# Side-chain changes in a minibinder against an Azospirillum DUF1858 protein

The target was a DUF1858 domain-containing protein from Azospirillum.

Target sequence: MPSSSDLVEDVLERWPSTIPVFLKHRMACPGCPMARFQTIAEVADDYGLATDALLDEFARAIAAEE

Starting binder: SLSEMELLSFLLMLQKEVPKISDEDLTEVALRVVKASKGKSTFSKDMIKKVVFDYFKEEEPKLLDEAMKAADKVLAKFN

Structure prediction before any mutation:
Amino acid sequence: MPSSSDLVEDVLERWPSTIPVFLKHRMACPGCPMARFQTIAEVADDYGLATDALLDEFARAIAAEE
Amino acid sequence: SLSEMELLSFLLMLQKEVPKISDEDLTEVALRVVKASKGKSTFSKDMIKKVVFDYFKEEEPKLLDEAMKAADKVLAKFN
Repeated sequence: MPSSSDLVEDVLERWPSTIPVFLKHRMACPGCPMARFQTIAEVADDYGLATDALLDEFARAIAAEE
Repeated sequence: SLSEMELLSFLLMLQKEVPKISDEDLTEVALRVVKASKGKSTFSKDMIKKVVFDYFKEEEPKLLDEAMKAADKVLAKFN
């Protein structure tokens, strides 16, 4: 399961079913090299989301695809 | 081919080019691309275009031509 310290790009690679969660929150930065190094905690903070709430959305999306 | 982050960027850019595309359209296209990749973490441009074509032809046929033109334009920005 994803954690707050996981990198965004690793979460997307390991659990592609999380893509709709990122789309919902408009979490994309085309051509932004620094976005490749953000953790889940950092991106949640940047978008004004509670990290635990975002992680819960990921867990639900992963479970729904199983 | 595109990474997962590039796929996200593609989908949001596609909607920017064709604002009539709904959030539900983007979600369904994303899920179909992921399913078609069969667990791979990279997505070919040809496969993305096929999914866009099949989805819009079936679910939003009036948007098909606009979606395909926008997809070609946006995909040209990726390697």

All structures and outcomes were computed, with each verdict resting on a predicted interface score and none on experiment.

## 1. L8K + L11V

L8K + L11V was far inferior to the starting design by the score, and no reliable pose emerged. On the binder's first helix, L8 had lain against target L12, I19, F22 and L23, with L11 also touching L23. Burying lysine's charge in this hydrophobic patch was probably costly, although the shorter valine may have contributed.

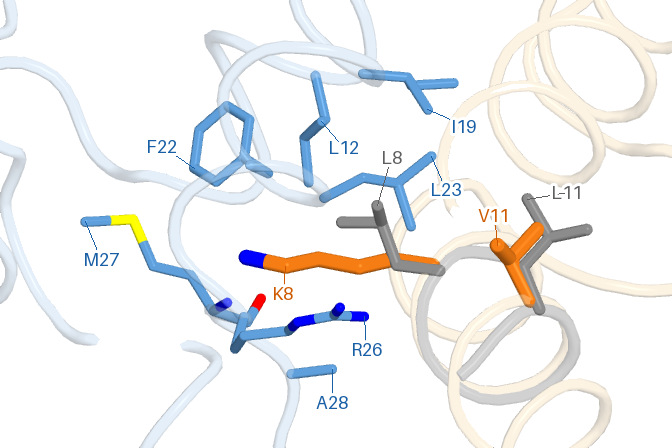
L8K + L11V laid onto the earlier pose near target L12, I19, F22 and L23, with old side chains gray, new ones orange and target residues blue. Dashes in these pictures mark polar contacts in a single prediction; the description keeps to bonds found in a majority of the models.

## 2. E4W + M5K + L31K

The score left E4W + M5K + L31K about level with the starting design. Tryptophan kept the glutamate's contacts with target L12, E13 and I19, while K5 moved from target L12 to A35. On the second helix, K31 traded packing on target P20 for a salt bridge to E65. Gains and losses may have cancelled.

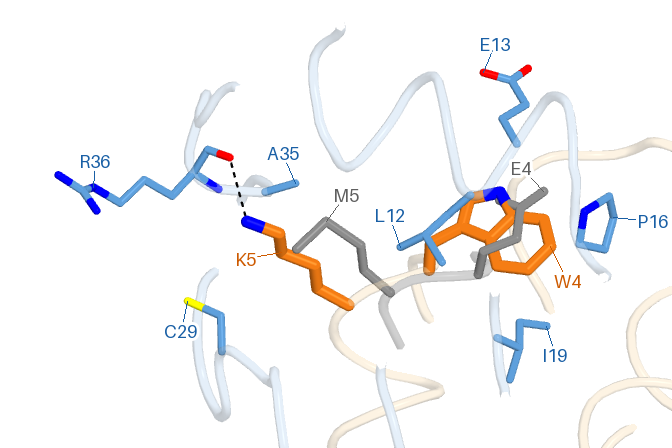
E4W + M5K beside target L12, E13, I19 and A35.

## 3. M5F + M13E + L31M

M5F + M13E + L31M made no appreciable difference to the score. Phenylalanine reached beyond target L12 to A28, A35 and R36, binder E13 still lay against target P30, and M31 touched target P20 and E65. Broader contact did not in itself bring an advantage.

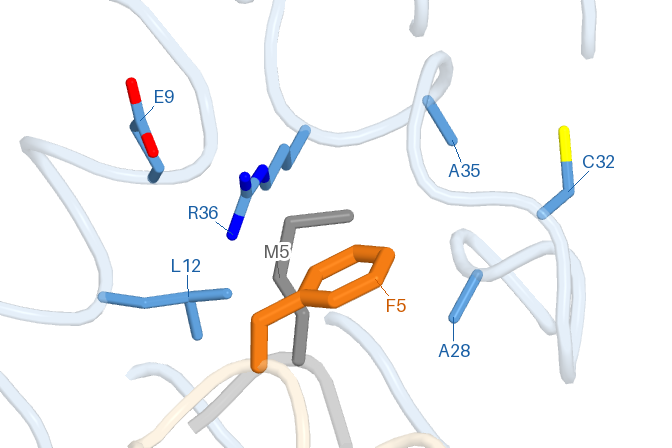
M5F among target L12, A28, A35 and R36.

## 4. E4R + L8T + L12E + L31I

By the score, E4R + L8T + L12E + L31I was far inferior, and the variant could not be placed with confidence. Binder L12 had rested on target L23, R26 and A28, next to the patch covered by binder L8. Making both leucines polar plausibly removed much of the hydrophobic contact.

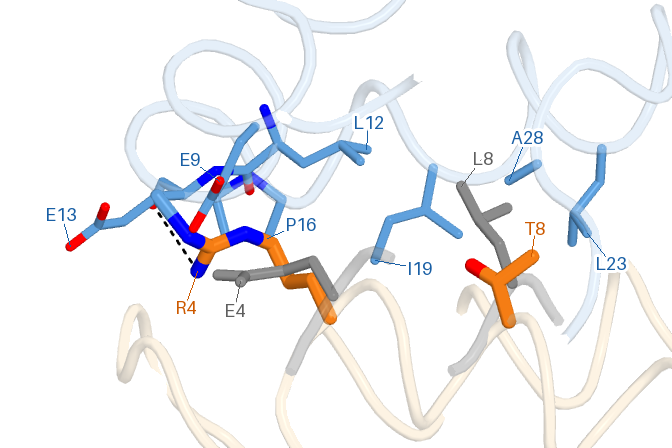
E4R + L8T near target L12, E13, I19 and L23.

## 5. M5G + L31F

The variant M5G + L31F proved inferior by the score. Glycine gave up methionine's contact with target L12 and only grazed G31, and binder S41 left target E13. Since F31 still met target P20, the likelier cause was glycine, which offers no side chain and tends to destabilize helices.

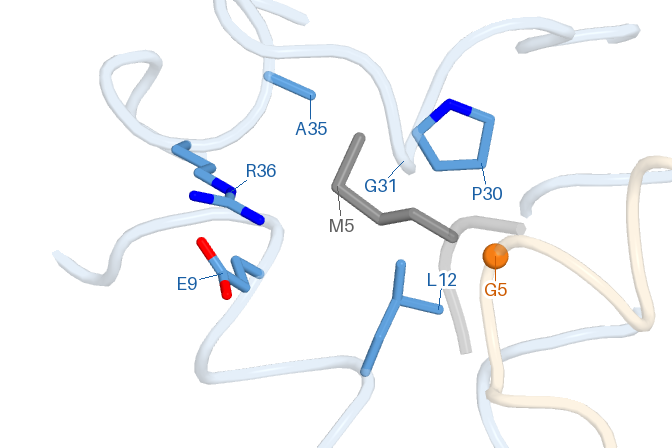
M5G near target L12, P30 and G31.

## 6. L8G + M13L + L26I + L31Q

L8G + M13L + L26I + L31Q was far inferior by the score and yielded no dependable complex. Glycine left nothing to cover target L12, I19, F22 and L23. That seemed the largest loss, though the other changes, at positions facing target P30, R26 and P20, were not tested separately.

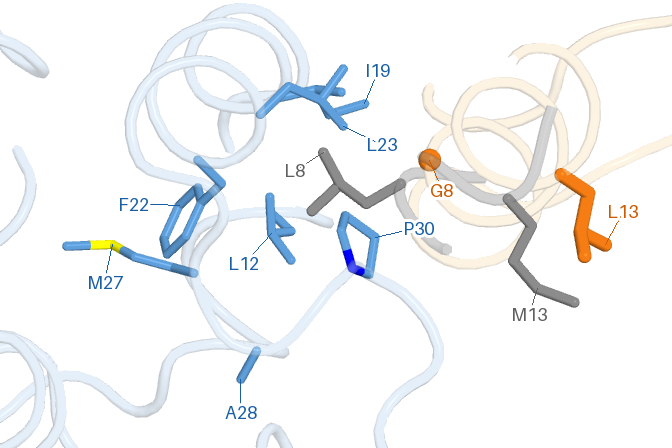
L8G + M13L near target L12, I19, F22, L23 and P30.

## 7. M5I + T27S

M5I + T27S was superior by the score and became the running best. Isoleucine packed against target M34 and R36 instead of L12, while serine retained threonine's contact with target P20. Binder E4 gained a hydrogen bond to the backbone of target E13, despite their like charges, and binder A30 reached target I19. Binder S9 and L31 lost their packing, suggesting a small resettling attributable to neither change alone.

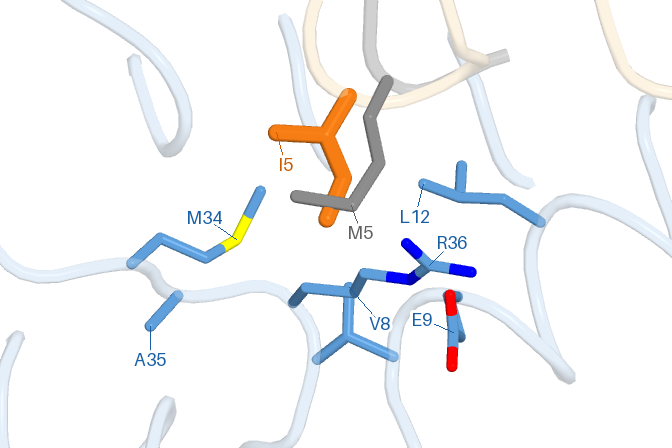
M5I beside target L12, M34 and R36.

## 8. E4Y + L8M + S37A + F53H

Superior again by the score, E4Y + L8M + S37A + F53H was carried forward as the running best. Tyrosine packed on target L12 and E13 without glutamate's charge repulsion, and position 4 gained a backbone hydrogen bond with target E9. Flexible methionine kept position 8 hydrophobic, covering target L12, I19 and L23. Positions 37 and 53 made no stable contact before or after, so relief of repulsion was a plausible but unisolated explanation.

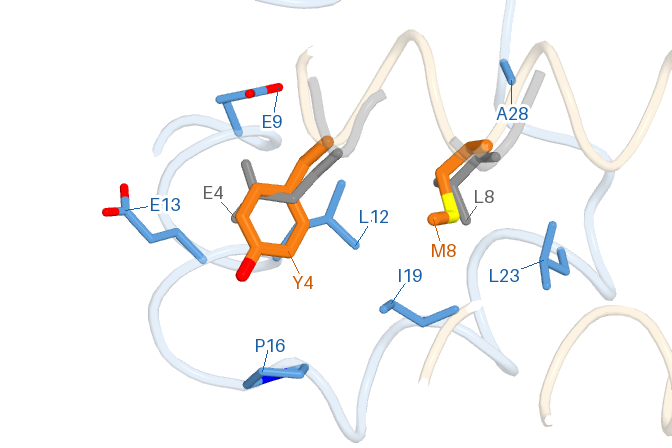
L8M + E4Y against target E9, L12, E13, I19 and L23.

## 9. Y4T + I5W + V34T

With Y4T + I5W + V34T the score was essentially unchanged, and the running best stood. Threonine at 4 touched target L12 and I19 but lost the bond to E9. Tryptophan spread across target V8, F22, M27, A28, M34 and A35, perhaps compensating, while T34 preserved valine's contact with target P16.

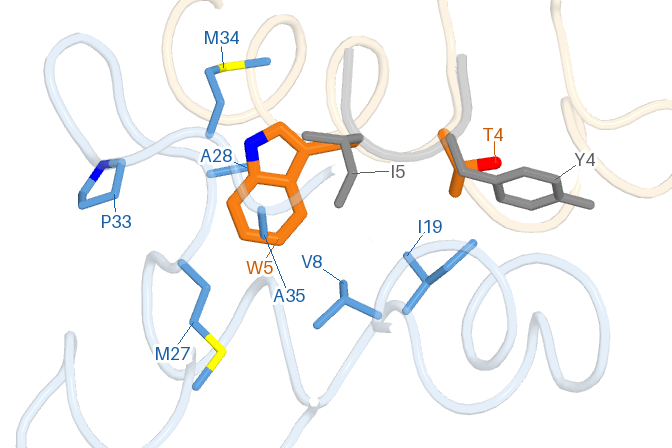
I5W + Y4T among target V8, I19, M27, A28, M34 and A35.

## 10. M8W + L11Y + L12R + M13V

The score rated M8W + L11Y + L12R + M13V far inferior, with no trustworthy pose. The first three positions had all contacted target L23, and the fourth target P30. Two large rings may have crowded the patch, while arginine brought a positive charge toward target R26.

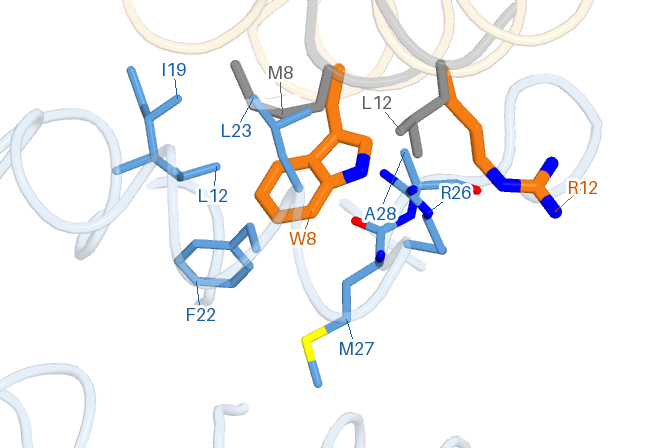
M8W + L12R laid onto the earlier pose near target I19, F22, L23 and R26.

## 11. Y4A + A30P + L31F

Y4A + A30P + L31F was far inferior to the running best by the score. Alanine at 4 reached target L12 and I19 but lost E9 and E13, and F31 remained peripheral. Proline extended position 30's contact from target I19 to P20 and L23, yet probably strained the second helix, where binder S27 left target P20.

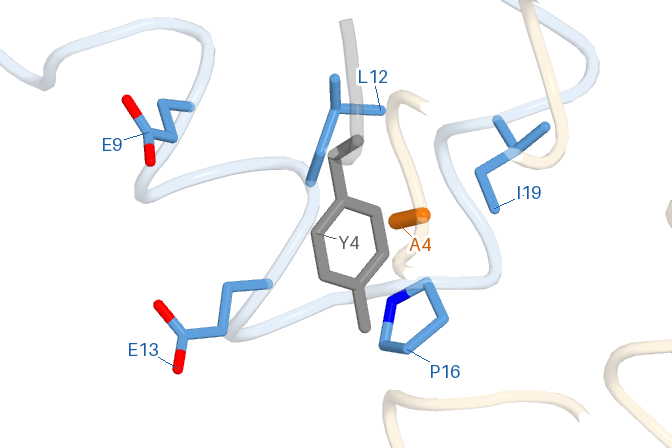
Y4A near target E9, L12, E13 and I19.

## 12. I5G + M8E + S9E

I5G + M8E + S9E also came out far inferior by the score. Glycine abandoned target V8, L12 and R36, and binder position 9 lost target P30. Glutamate at 8 lay against target F22 and L23, where nonpolar neighbours would poorly repay the cost of stripping water from its charge.

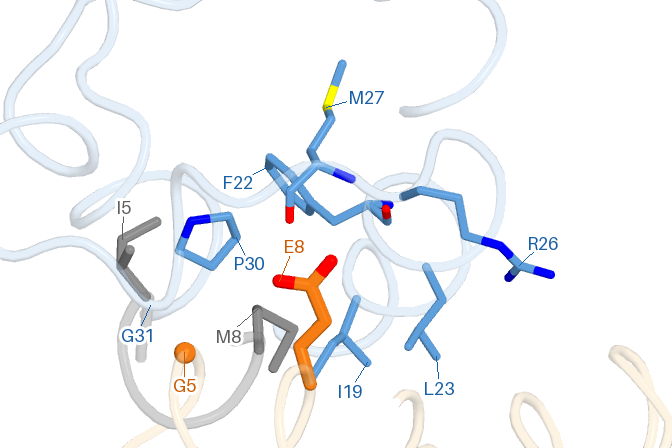
M8E + I5G near target F22, L23, P30 and G31.

## 13. Y4A + L12I + Q15R + S27N

By the score, Y4A + L12I + Q15R + S27N was inferior. Alanine retained only target L12, while binder I12 left target L23, R26 and A28 for P30. Q15R replaced a hydrogen bond to target R26 with a like-charge pairing, and N27 scarcely reached target P20. Any of these losses could have mattered.

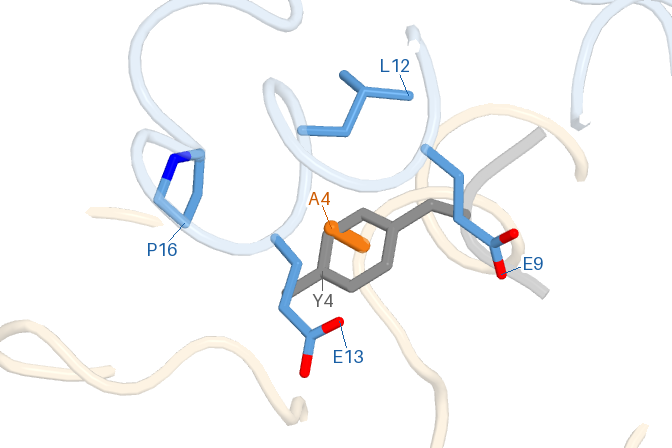
Y4A beside target E9, L12 and E13.

## 14. Y4W + M8F + S41D

The variant Y4W + M8F + S41D was far inferior by the score. Phenylalanine added target F22 to methionine's contacts, but binder L11 and L12 both lost target L23, as though the rigid ring displaced them. Tryptophan lost contact with target E13, as did position 41 in the binder's loop, where aspartate now sat unfavourably near target E9.

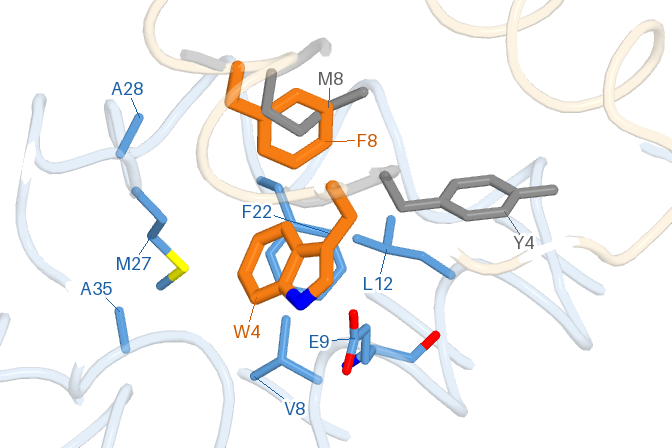
M8F + Y4W among target E9, L12, F22 and A28.

## 15. Y4W + I5K + L12R

Y4W + I5K + L12R was far inferior by the score, and the pose shifted. W4 hydrogen-bonded to target E13 and K5 formed a salt bridge with target E9, but R12 exchanged leucine's packing for a like charge near target R26. Tryptophan at 4 and lysine at 5 had been tolerated together in variant 2, albeit in a different background, making L12R the leading suspect.

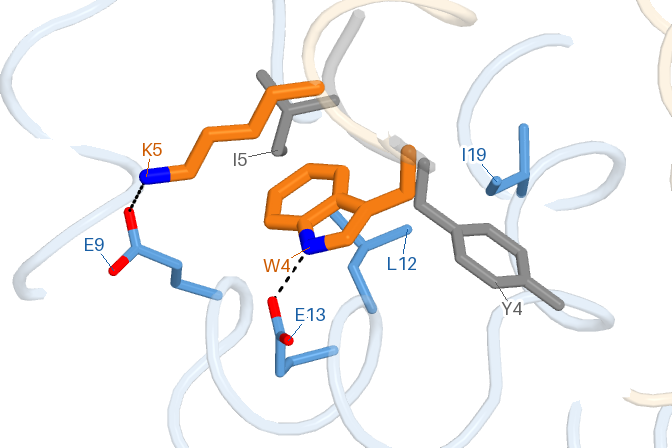
Y4W + I5K near target E9, L12, E13 and I19, with the old binder laid onto the new pose.

## 16. M13L + L31G + V34E

The score placed M13L + L31G + V34E as inferior to the running best. L13 and E34 kept their positions' contacts with target P30 and P16, respectively, whereas glycine lost an already marginal contact and binder S27 left target P20. A looser second helix, or a charge against proline's nonpolar ring, may have been responsible.

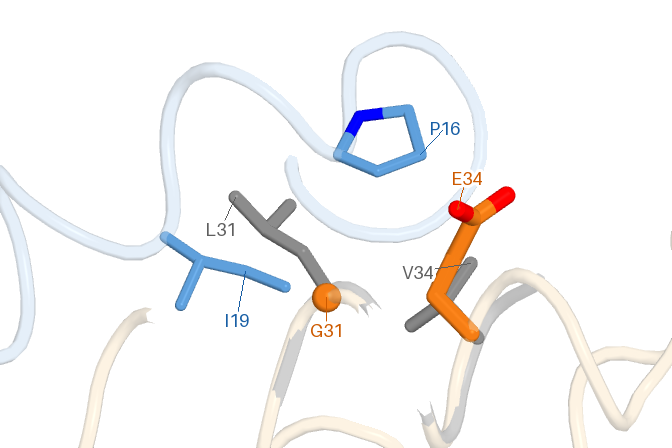
V34E + L31G near target P16 and I19.

## 17. S3N + S41G + V52A

S3N + S41G + V52A was superior by the score and became the running best. N3 only brushed target R36, G41 gave up serine's contact with target E13, and position 52 stayed clear of the target. Binder Y4, I5 and L11 each lost an interaction too, so the contacts did not explain the gain.

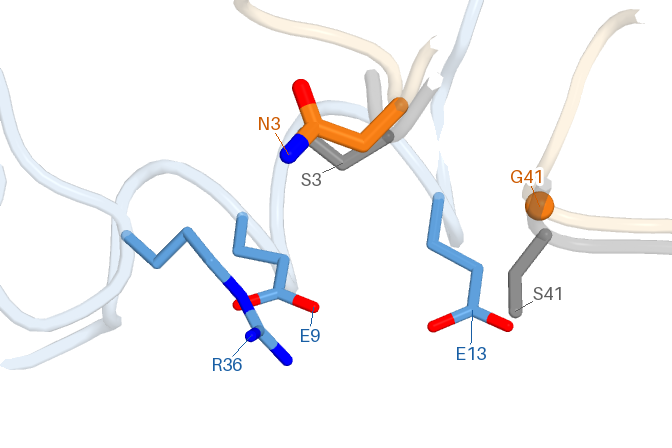
S3N + S41G near target E9, E13 and R36.

## 18. I5V + M8Y

I5V + M8Y was far inferior by the score. Valine left target M34 and R36 for E9. Tyrosine hydrogen-bonded to the backbone of target F22 and M27 but lost methionine's contacts with L12 and I19, suggesting that the new bonds could not replace that hydrophobic coverage.

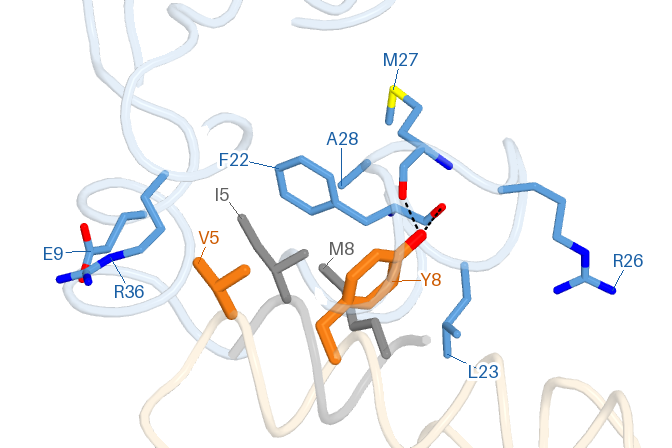
M8Y + I5V among target E9, F22, L23, M27 and R36.

## The final design and what the predictions favoured

Variant 17 was the overall best, far superior to the start by the score and with a confidently predicted interface. It carried S3N + E4Y + M5I + L8M + T27S + S37A + S41G + V52A + F53H.

Final binder: SLNYIELMSFLLMLQKEVPKISDEDLSEVALRVVKAAKGKGTFSKDMIKKVAHDYFKEEEPKLLDEAMKAADKVLAKFN

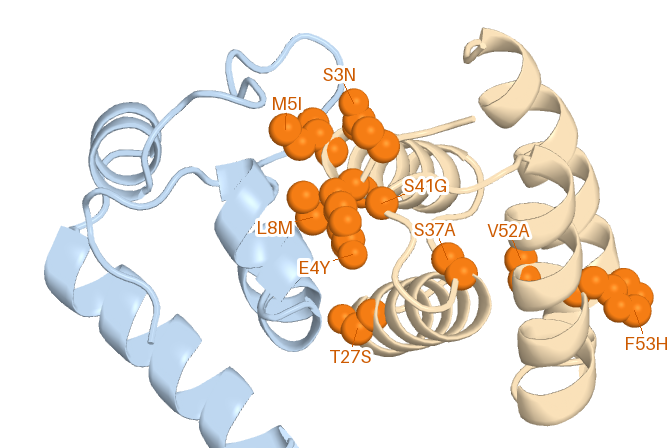
The final complex, with the target pale blue, the binder pale orange and side chains differing from the start as orange spheres.

The predictions favoured an interface built on the binder's first helix. Position 8 suited leucine or methionine over target L12, I19, F22 and L23, and position 12 suited leucine against target L23, R26 and A28. Every variant with a charged, small or aromatic residue at 8, or any replacement at 12, was inferior, although always alongside other changes.

Positions 4 and 5 were more permissive, with the best design placing tyrosine by target E13 and isoleucine against target M34 and R36. Binder Q15 and D23 supplied a hydrogen bond and a salt bridge to target R26, while binder M13, S27 and V34 offered uncharged surfaces to target P30, P20 and P16, respectively. The predictions argued against positive charge near target R26, negative charge in the binder's loop near target E9, alanine at position 4, and glycine or proline within the two contacting helices.